# Mutating a nanobody against acylphosphatase

The target is acylphosphatase, a small enzyme that hydrolyzes acyl phosphates.

Target sequence: METRKLIVSGIVQGVGFRWSTQALANKMNIPGTVKNNPDGTVTIYLQGESSDIDHFIEKLPSASGFAHIENIEQESVPSVEKMHDFHVLY

Starting nanobody: QVQLVESGGALVQPGGSLRLSCAASGRTFSIFSVRWYRQAPGKEREWVAYILLPGGRTLYEDSVKGRFTISRDDARNTVYLQMNSLKPEDTAVYYCAAVDLRDGEVYQYWGQGTQVTVSS

The site consists mainly of target loops, one running from Gly10 to Gly16 and another carrying Phe66 and His68, beside a helix bearing Arg18 and Trp19. Every structure and outcome here is computed rather than measured.

Each mutant is made from the best design so far, the parent. All mutations are in the nanobody, numbered sequentially rather than by an antibody scheme.

## Tryptophan in place of both Gly104 and Gln108

In CDR3, Gly104 grazes target Trp19 and Gln108 rests on target Phe66. In the prediction, the pair appears to compromise binding. No reliable pose emerges, so crowding by the two large rings is only a guess.

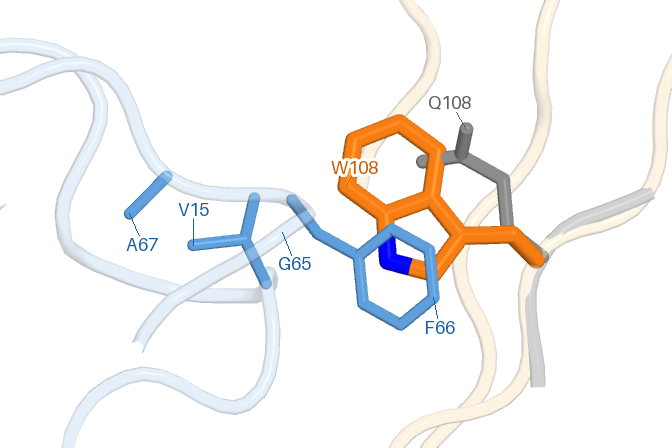
Tryptophan in place of Gln108, overlaid on the parent's pose, with the old side chain gray, the new one orange and target Val15, Gly65, Phe66 and Ala67 blue. Here and below, any dashes link polar atoms that lie close in one sampled model; only those that persist from model to model count as bonds in the text.

## Phenylalanine in place of Arg35, glutamate in place of Leu101

Arg35 in CDR1 touches target Ile11 and hydrogen-bonds to the target's Phe66 backbone, while Leu101 in CDR3 meets target Gly14. The predicted grip tightens, and this mutant becomes the parent.

Phe35 nestles against target Ile11, Val15 and Phe66, a greasy patch that plausibly suits a ring. Glu101 hydrogen-bonds to the backbone of target Gly14 and Gly16, touches Trp19 and forms a salt bridge with Arg18. Either mutation, or both, could account for the gain.

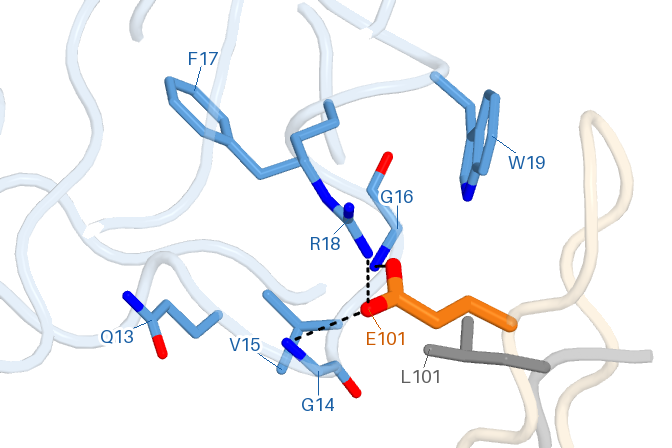
Glutamate in place of Leu101, beside target Gln13 through Trp19.

## Lysine in place of Tyr50, glycine in place of Asp103

Tyr50 in CDR2 covers target Ile11 and hydrogen-bonds to the target's Gln13 backbone; Asp103 in CDR3 skims target Trp19 and Tyr90. In silico, these mutations should lower affinity sharply. The complex cannot be modelled confidently, but lysine may be a poor substitute for a ring against a hydrophobic surface.

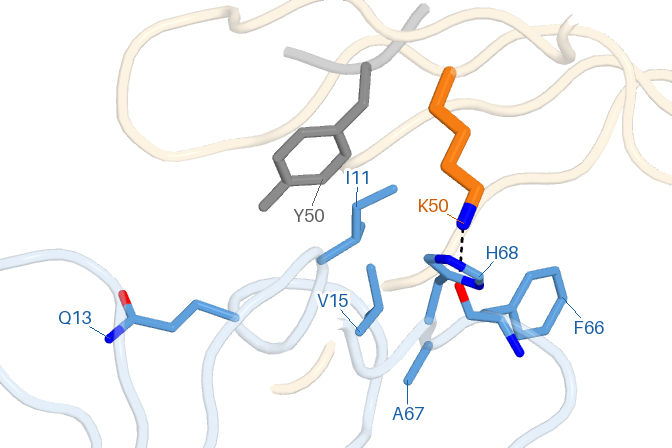
Lysine in place of Tyr50, near target Ile11, Gln13 and Val15.

## Alanine in place of Arg57, tryptophan in place of Glu101

Arg57 in CDR2 touches target Gly40, and Glu101 engages the target's glycine-rich loop and Arg18. Compared with the parent, the mutant produces far looser predicted binding, without a dependable pose. Tryptophan may be too big to sit against that loop.

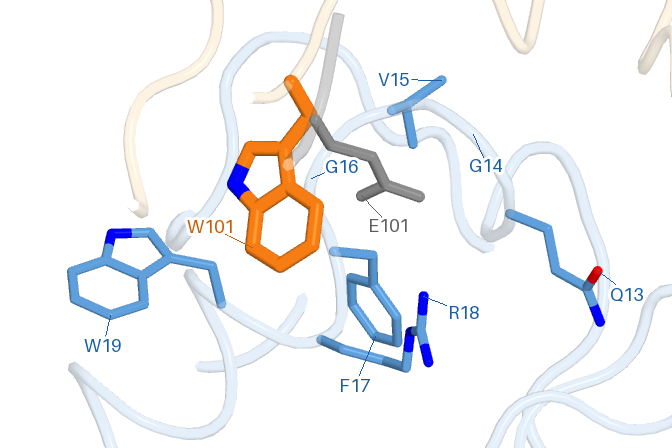
Tryptophan in place of Glu101, near target Gly14, Gly16 and Arg18.

## Phenylalanine in place of Leu52

Leu52 in CDR2 leans on target Gln13. With phenylalanine there, modelled binding appears essentially unaffected, and the parent stays. The ring also reaches target Gly14, but the extra contact seems to buy little.

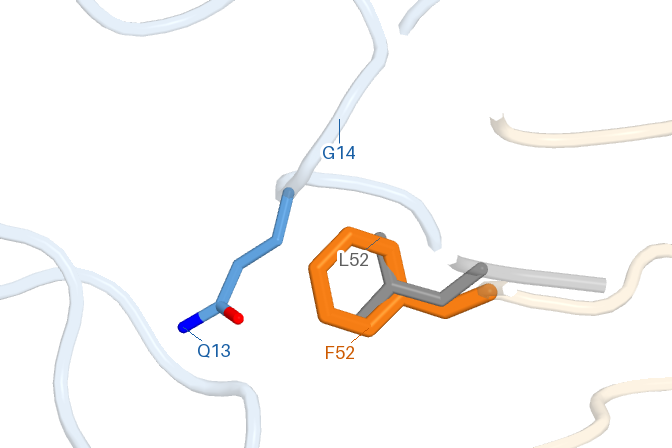
Phenylalanine in place of Leu52, beside target Gln13 and Gly14.

## Tryptophan in place of Val99, valine in place of Asp103

Val99 in CDR3 contacts target Val15 and Phe66, while Asp103 hardly reaches target Trp19 and Tyr90. The mutant is predicted to underperform the parent.

Trp99 adds target Gly14 and Val103 meets target Tyr90. However, the binder's Phe35 and Trp110 lose target Phe66, and its Glu101 fits less closely against target Gly16. The large ring probably displaces its neighbors.

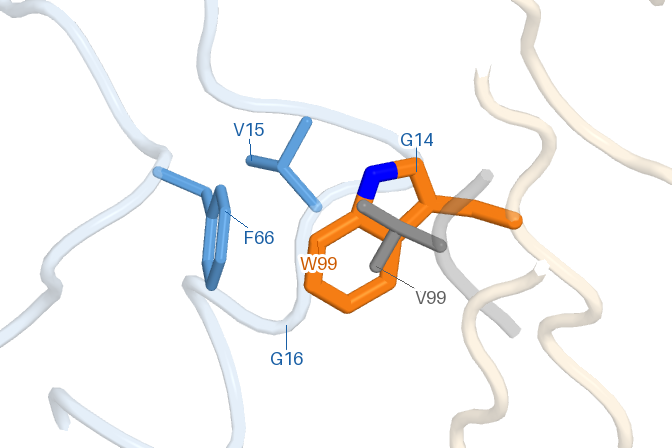
Tryptophan in place of Val99, near target Gly14, Val15 and Phe66.

## Valine in place of Ile31, arginine in place of Phe35

Ile31 in CDR1 has no lasting contact, whereas Phe35 sits on target Ile11, Val15 and Phe66. By the calculation, the pair appears to compromise binding severely. No trustworthy pose results, though losing the ring seems the likelier cause.

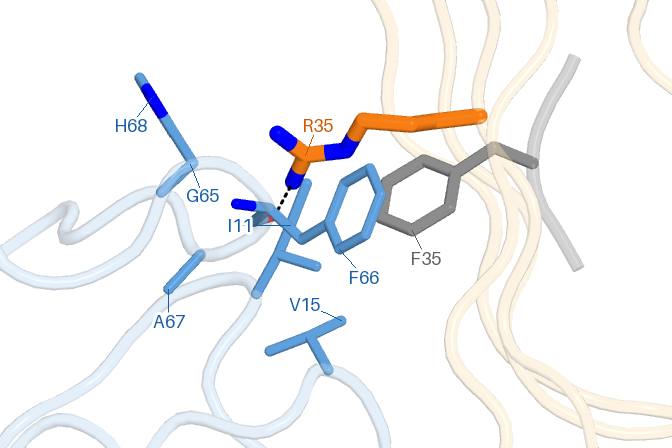
Arginine in place of Phe35, near target Ile11, Val15 and Phe66.

## Valine in place of Glu101

Glu101 supplies backbone hydrogen bonds and the salt bridge to target Arg18. The predicted grip neither tightens nor loosens appreciably, so glutamate stays.

Val101 lies against target Val15, Gly16 and Trp19, while target Phe66 trades the binder's Phe35, Tyr37 and Val99 for Val106. Nonpolar contact apparently can stand in for the polar network, so the salt bridge looks dispensable.

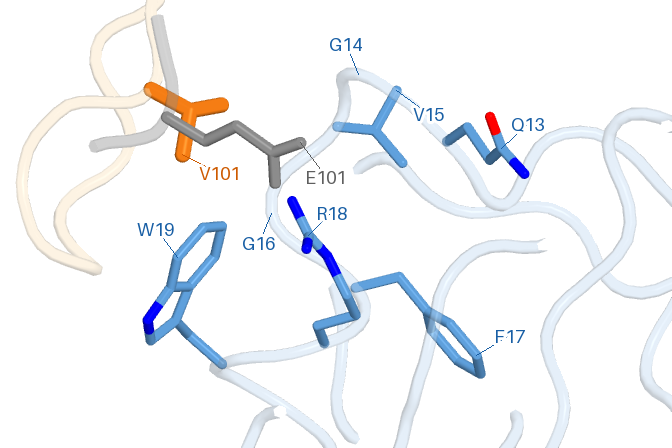
Valine in place of Glu101, near target Val15, Gly16 and Trp19.

## Arginine in place of Phe35, aspartate in place of Gln108

Both original residues touch target Phe66, and Phe35 also covers target Ile11 and Val15. The pair produces roughly equivalent predicted binding and is not kept.

Both new residues contact target Phe66, but Arg35 misses the rest of the patch, and the binder's Tyr37 and Trp110 lose that ring. Aspartate might offset arginine's charge; the contacts alone do not explain the tie.

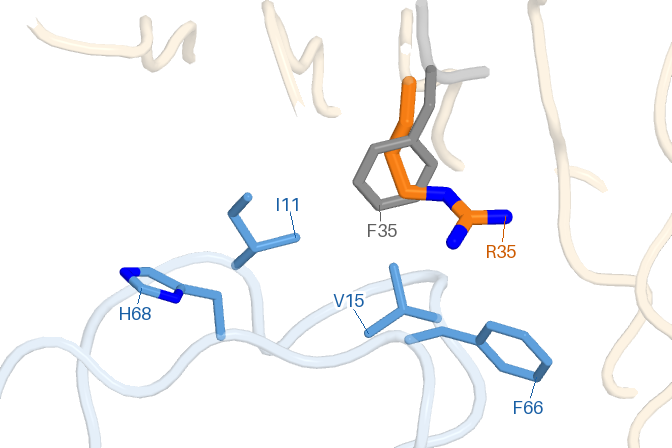
Arginine in place of Phe35, beside target Ile11, Val15, Phe66 and His68.

## Arginine in place of Phe35, serine in place of Glu101

Phe35 covers the target's hydrophobic patch, and Glu101 holds its glycine-rich loop. With both mutations present, predicted binding appears greatly diminished, and the pose is uncertain. Serine may be too small to replace either glutamate's bonds or valine's packing, compounding the loss of the ring.

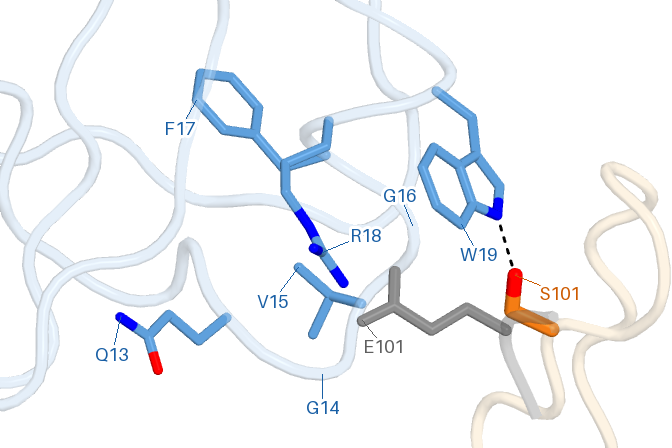
Serine in place of Glu101, near target Gly14, Gly16 and Arg18.

## Serine in place of Leu52, histidine in place of Val106

Leu52 meets target Gln13, and Val106 in CDR3 meets target Gly16. The mutant is predicted to fall far short of the parent and has no convincing pose. Lost packing at one position or crowding at the other could be responsible.

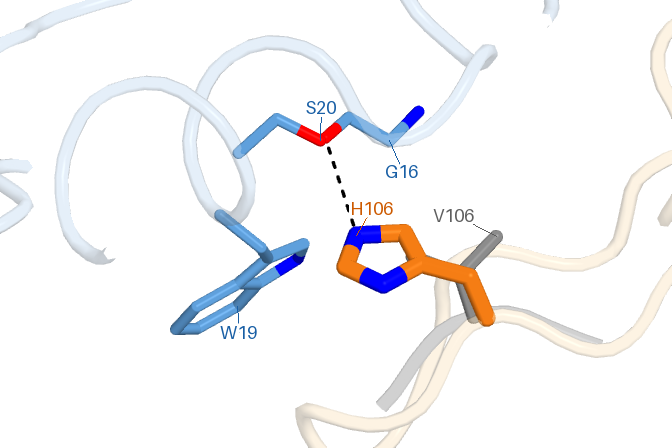
Histidine in place of Val106, near target Gly16, Trp19 and Ser20.

## Isoleucine in place of Asp103

Asp103 only brushes target Trp19 and Tyr90. In silico, isoleucine should raise affinity, and it is carried forward.

Ile103 rests on target Trp19, which also gains hydrogen bonds from the binder's backbone at Arg102 and Glu105. This mutation stands alone, so it earns the credit. A hydrophobic side chain probably suits the indole better than a carboxylate and helps CDR3 settle.

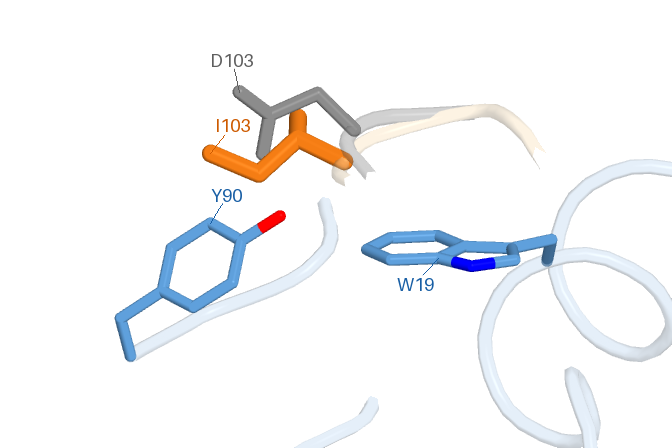
Isoleucine in place of Asp103, beside target Trp19 and Tyr90.

## Lysine in place of Ser33, histidine in place of Tyr50

Ser33 in CDR1 hydrogen-bonds to the target's Gly14 backbone, and Tyr50 engages target Ile11 and Gln13. As modelled, the pair appears to compromise binding badly. With no reliable pose, one can only suspect that lysine is too long for serine's spot or that histidine is too polar.

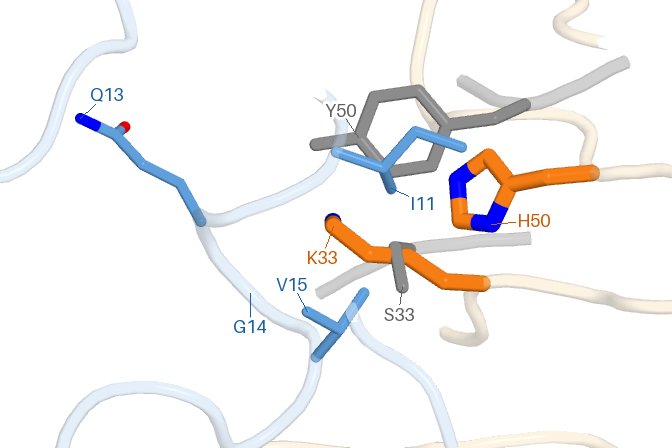
Lysine in place of Ser33 and histidine in place of Tyr50, near target Ile11, Gln13 and Gly14.

## Glycine in place of Tyr50, phenylalanine in place of Arg102

Tyr50 lies on target Ile11, and the backbone of Arg102 bonds to target Trp19. The predicted grip loosens drastically, leaving no credible pose. Removing the ring may matter more, since phenylalanine could in principle keep a backbone bond.

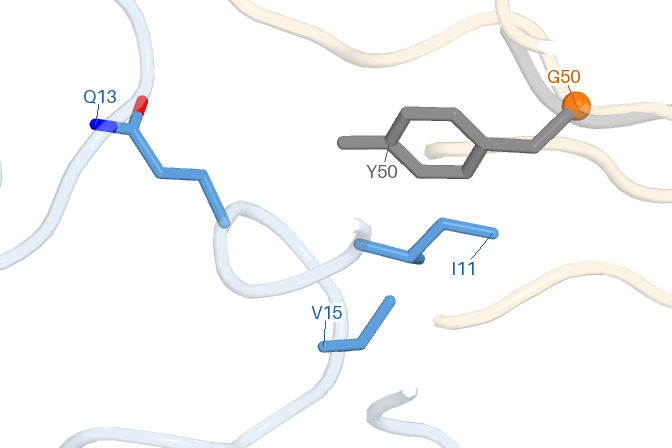
Glycine in place of Tyr50, overlaid on the parent's pose near target Ile11, Gln13 and Val15.

## Aspartate in place of Phe32, tryptophan in place of Tyr50

Phe32 in CDR1 now just grazes target Gly14, while Tyr50 still engages target Ile11 and Gln13. The pair produces tighter predicted binding and becomes the parent.

Asp32 settles against target Gly14, and Trp50 keeps target Ile11 but gives up the hydrogen bond. The binder's Phe35 gains target His68, while its Val99 loses target Phe66. A broad ring may count for more than tyrosine's hydroxyl, though neither mutation is tested alone.

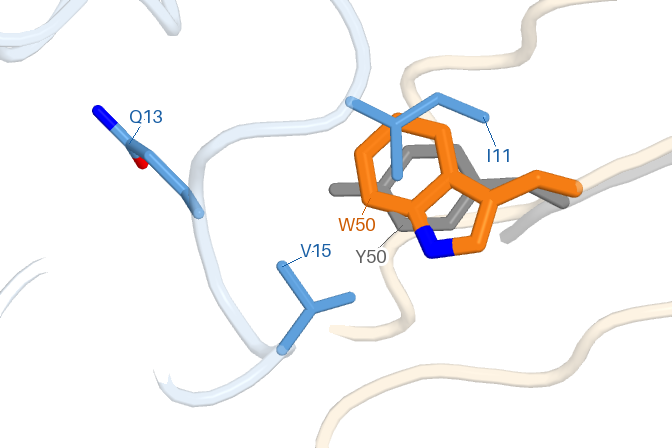
Tryptophan in place of Tyr50, beside target Ile11, Gln13 and Val15.

## Aspartate in place of Ser33, valine in place of Ile103

Ser33 bonds to the target's Gly14 backbone, and in this parent Ile103 only skims target Trp19 and Tyr90. With these mutations, modelled binding appears diminished.

Val103 keeps the same light contacts, but Asp33 loses the hydrogen bond. The binder's Asp32, Phe35 and Leu52 also shed contacts, despite gains elsewhere on target Phe66 and Val15. Losing serine's hydroxyl is the likelier culprit.

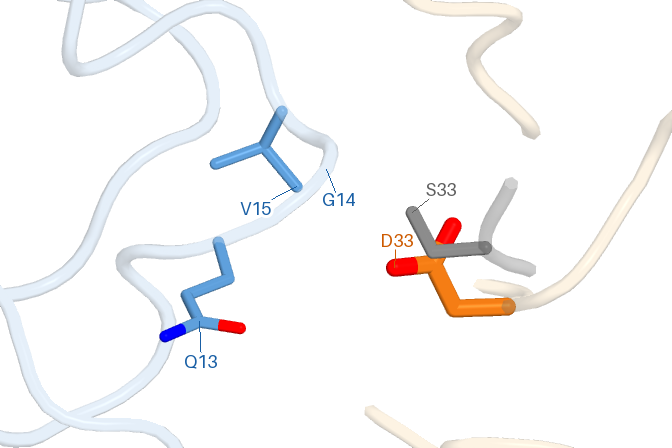
Aspartate in place of Ser33, beside target Gln13, Gly14 and Val15.

## Tryptophan in place of Phe35, tyrosine in place of Leu52

Phe35 sits among target Ile11, Val15, Phe66 and His68, and Leu52 touches target Gln13. The mutant is predicted to underperform the parent by a wide margin, with no settled pose. Since binder position 52 tolerates phenylalanine, overfilling at 35 seems the more plausible cause.

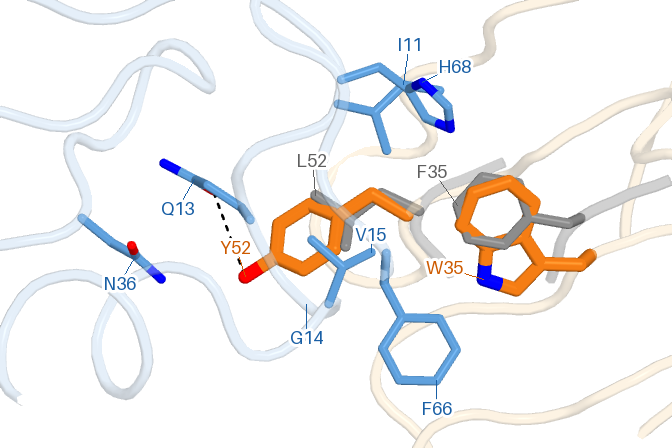
Tryptophan in place of Phe35 and tyrosine in place of Leu52, near target Ile11, Gln13, Val15 and Phe66.

## The best design and what the target wants

The best design has aspartate in place of Phe32, phenylalanine in place of Arg35, tryptophan in place of Tyr50, glutamate in place of Leu101 and isoleucine in place of Asp103. It is predicted to bind far better than the start, with a confidently modelled interface.

Final sequence: QVQLVESGGALVQPGGSLRLSCAASGRTFSIDSVFWYRQAPGKEREWVAWILLPGGRTLYEDSVKGRFTISRDDARNTVYLQMNSLKPEDTAVYYCAAVDERIGEVYQYWGQGTQVTVSS

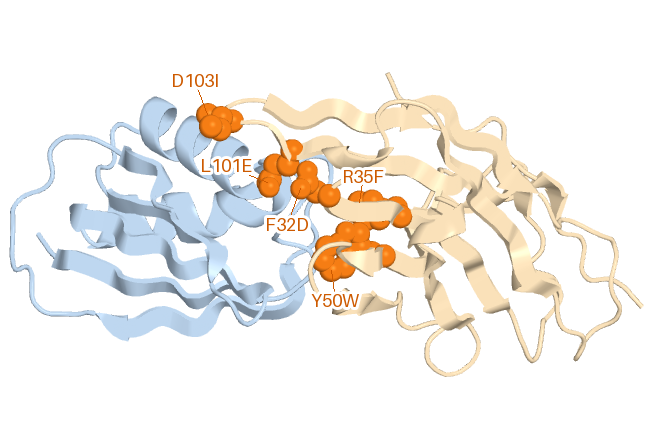
The final complex, with the target pale blue, the binder pale orange and side chains that differ from the start as orange spheres.

The predictions favor aromatic cover for the target's Ile11, Val15, Phe66 and His68, supplied by the binder's Phe35, Trp47 and Trp50, with Leu59, Val99, Val106 and Gln108 around them. Along the target's glycine-rich loop, they favor a small hydrogen-bonding serine at binder position 33 and glutamate at 101, where valine does about as well. Beside target Trp19, they favor isoleucine over aspartate at binder position 103, accompanied by hydrogen bonds from the CDR3 backbone.

The warnings are less certain because they come from paired mutations. In the binder, the predictions disfavor tryptophan at 35, 99 or 101, charge at 33, and lysine, histidine or glycine at 50. Arginine at 35 keeps pace with phenylalanine only when paired with aspartate at 108.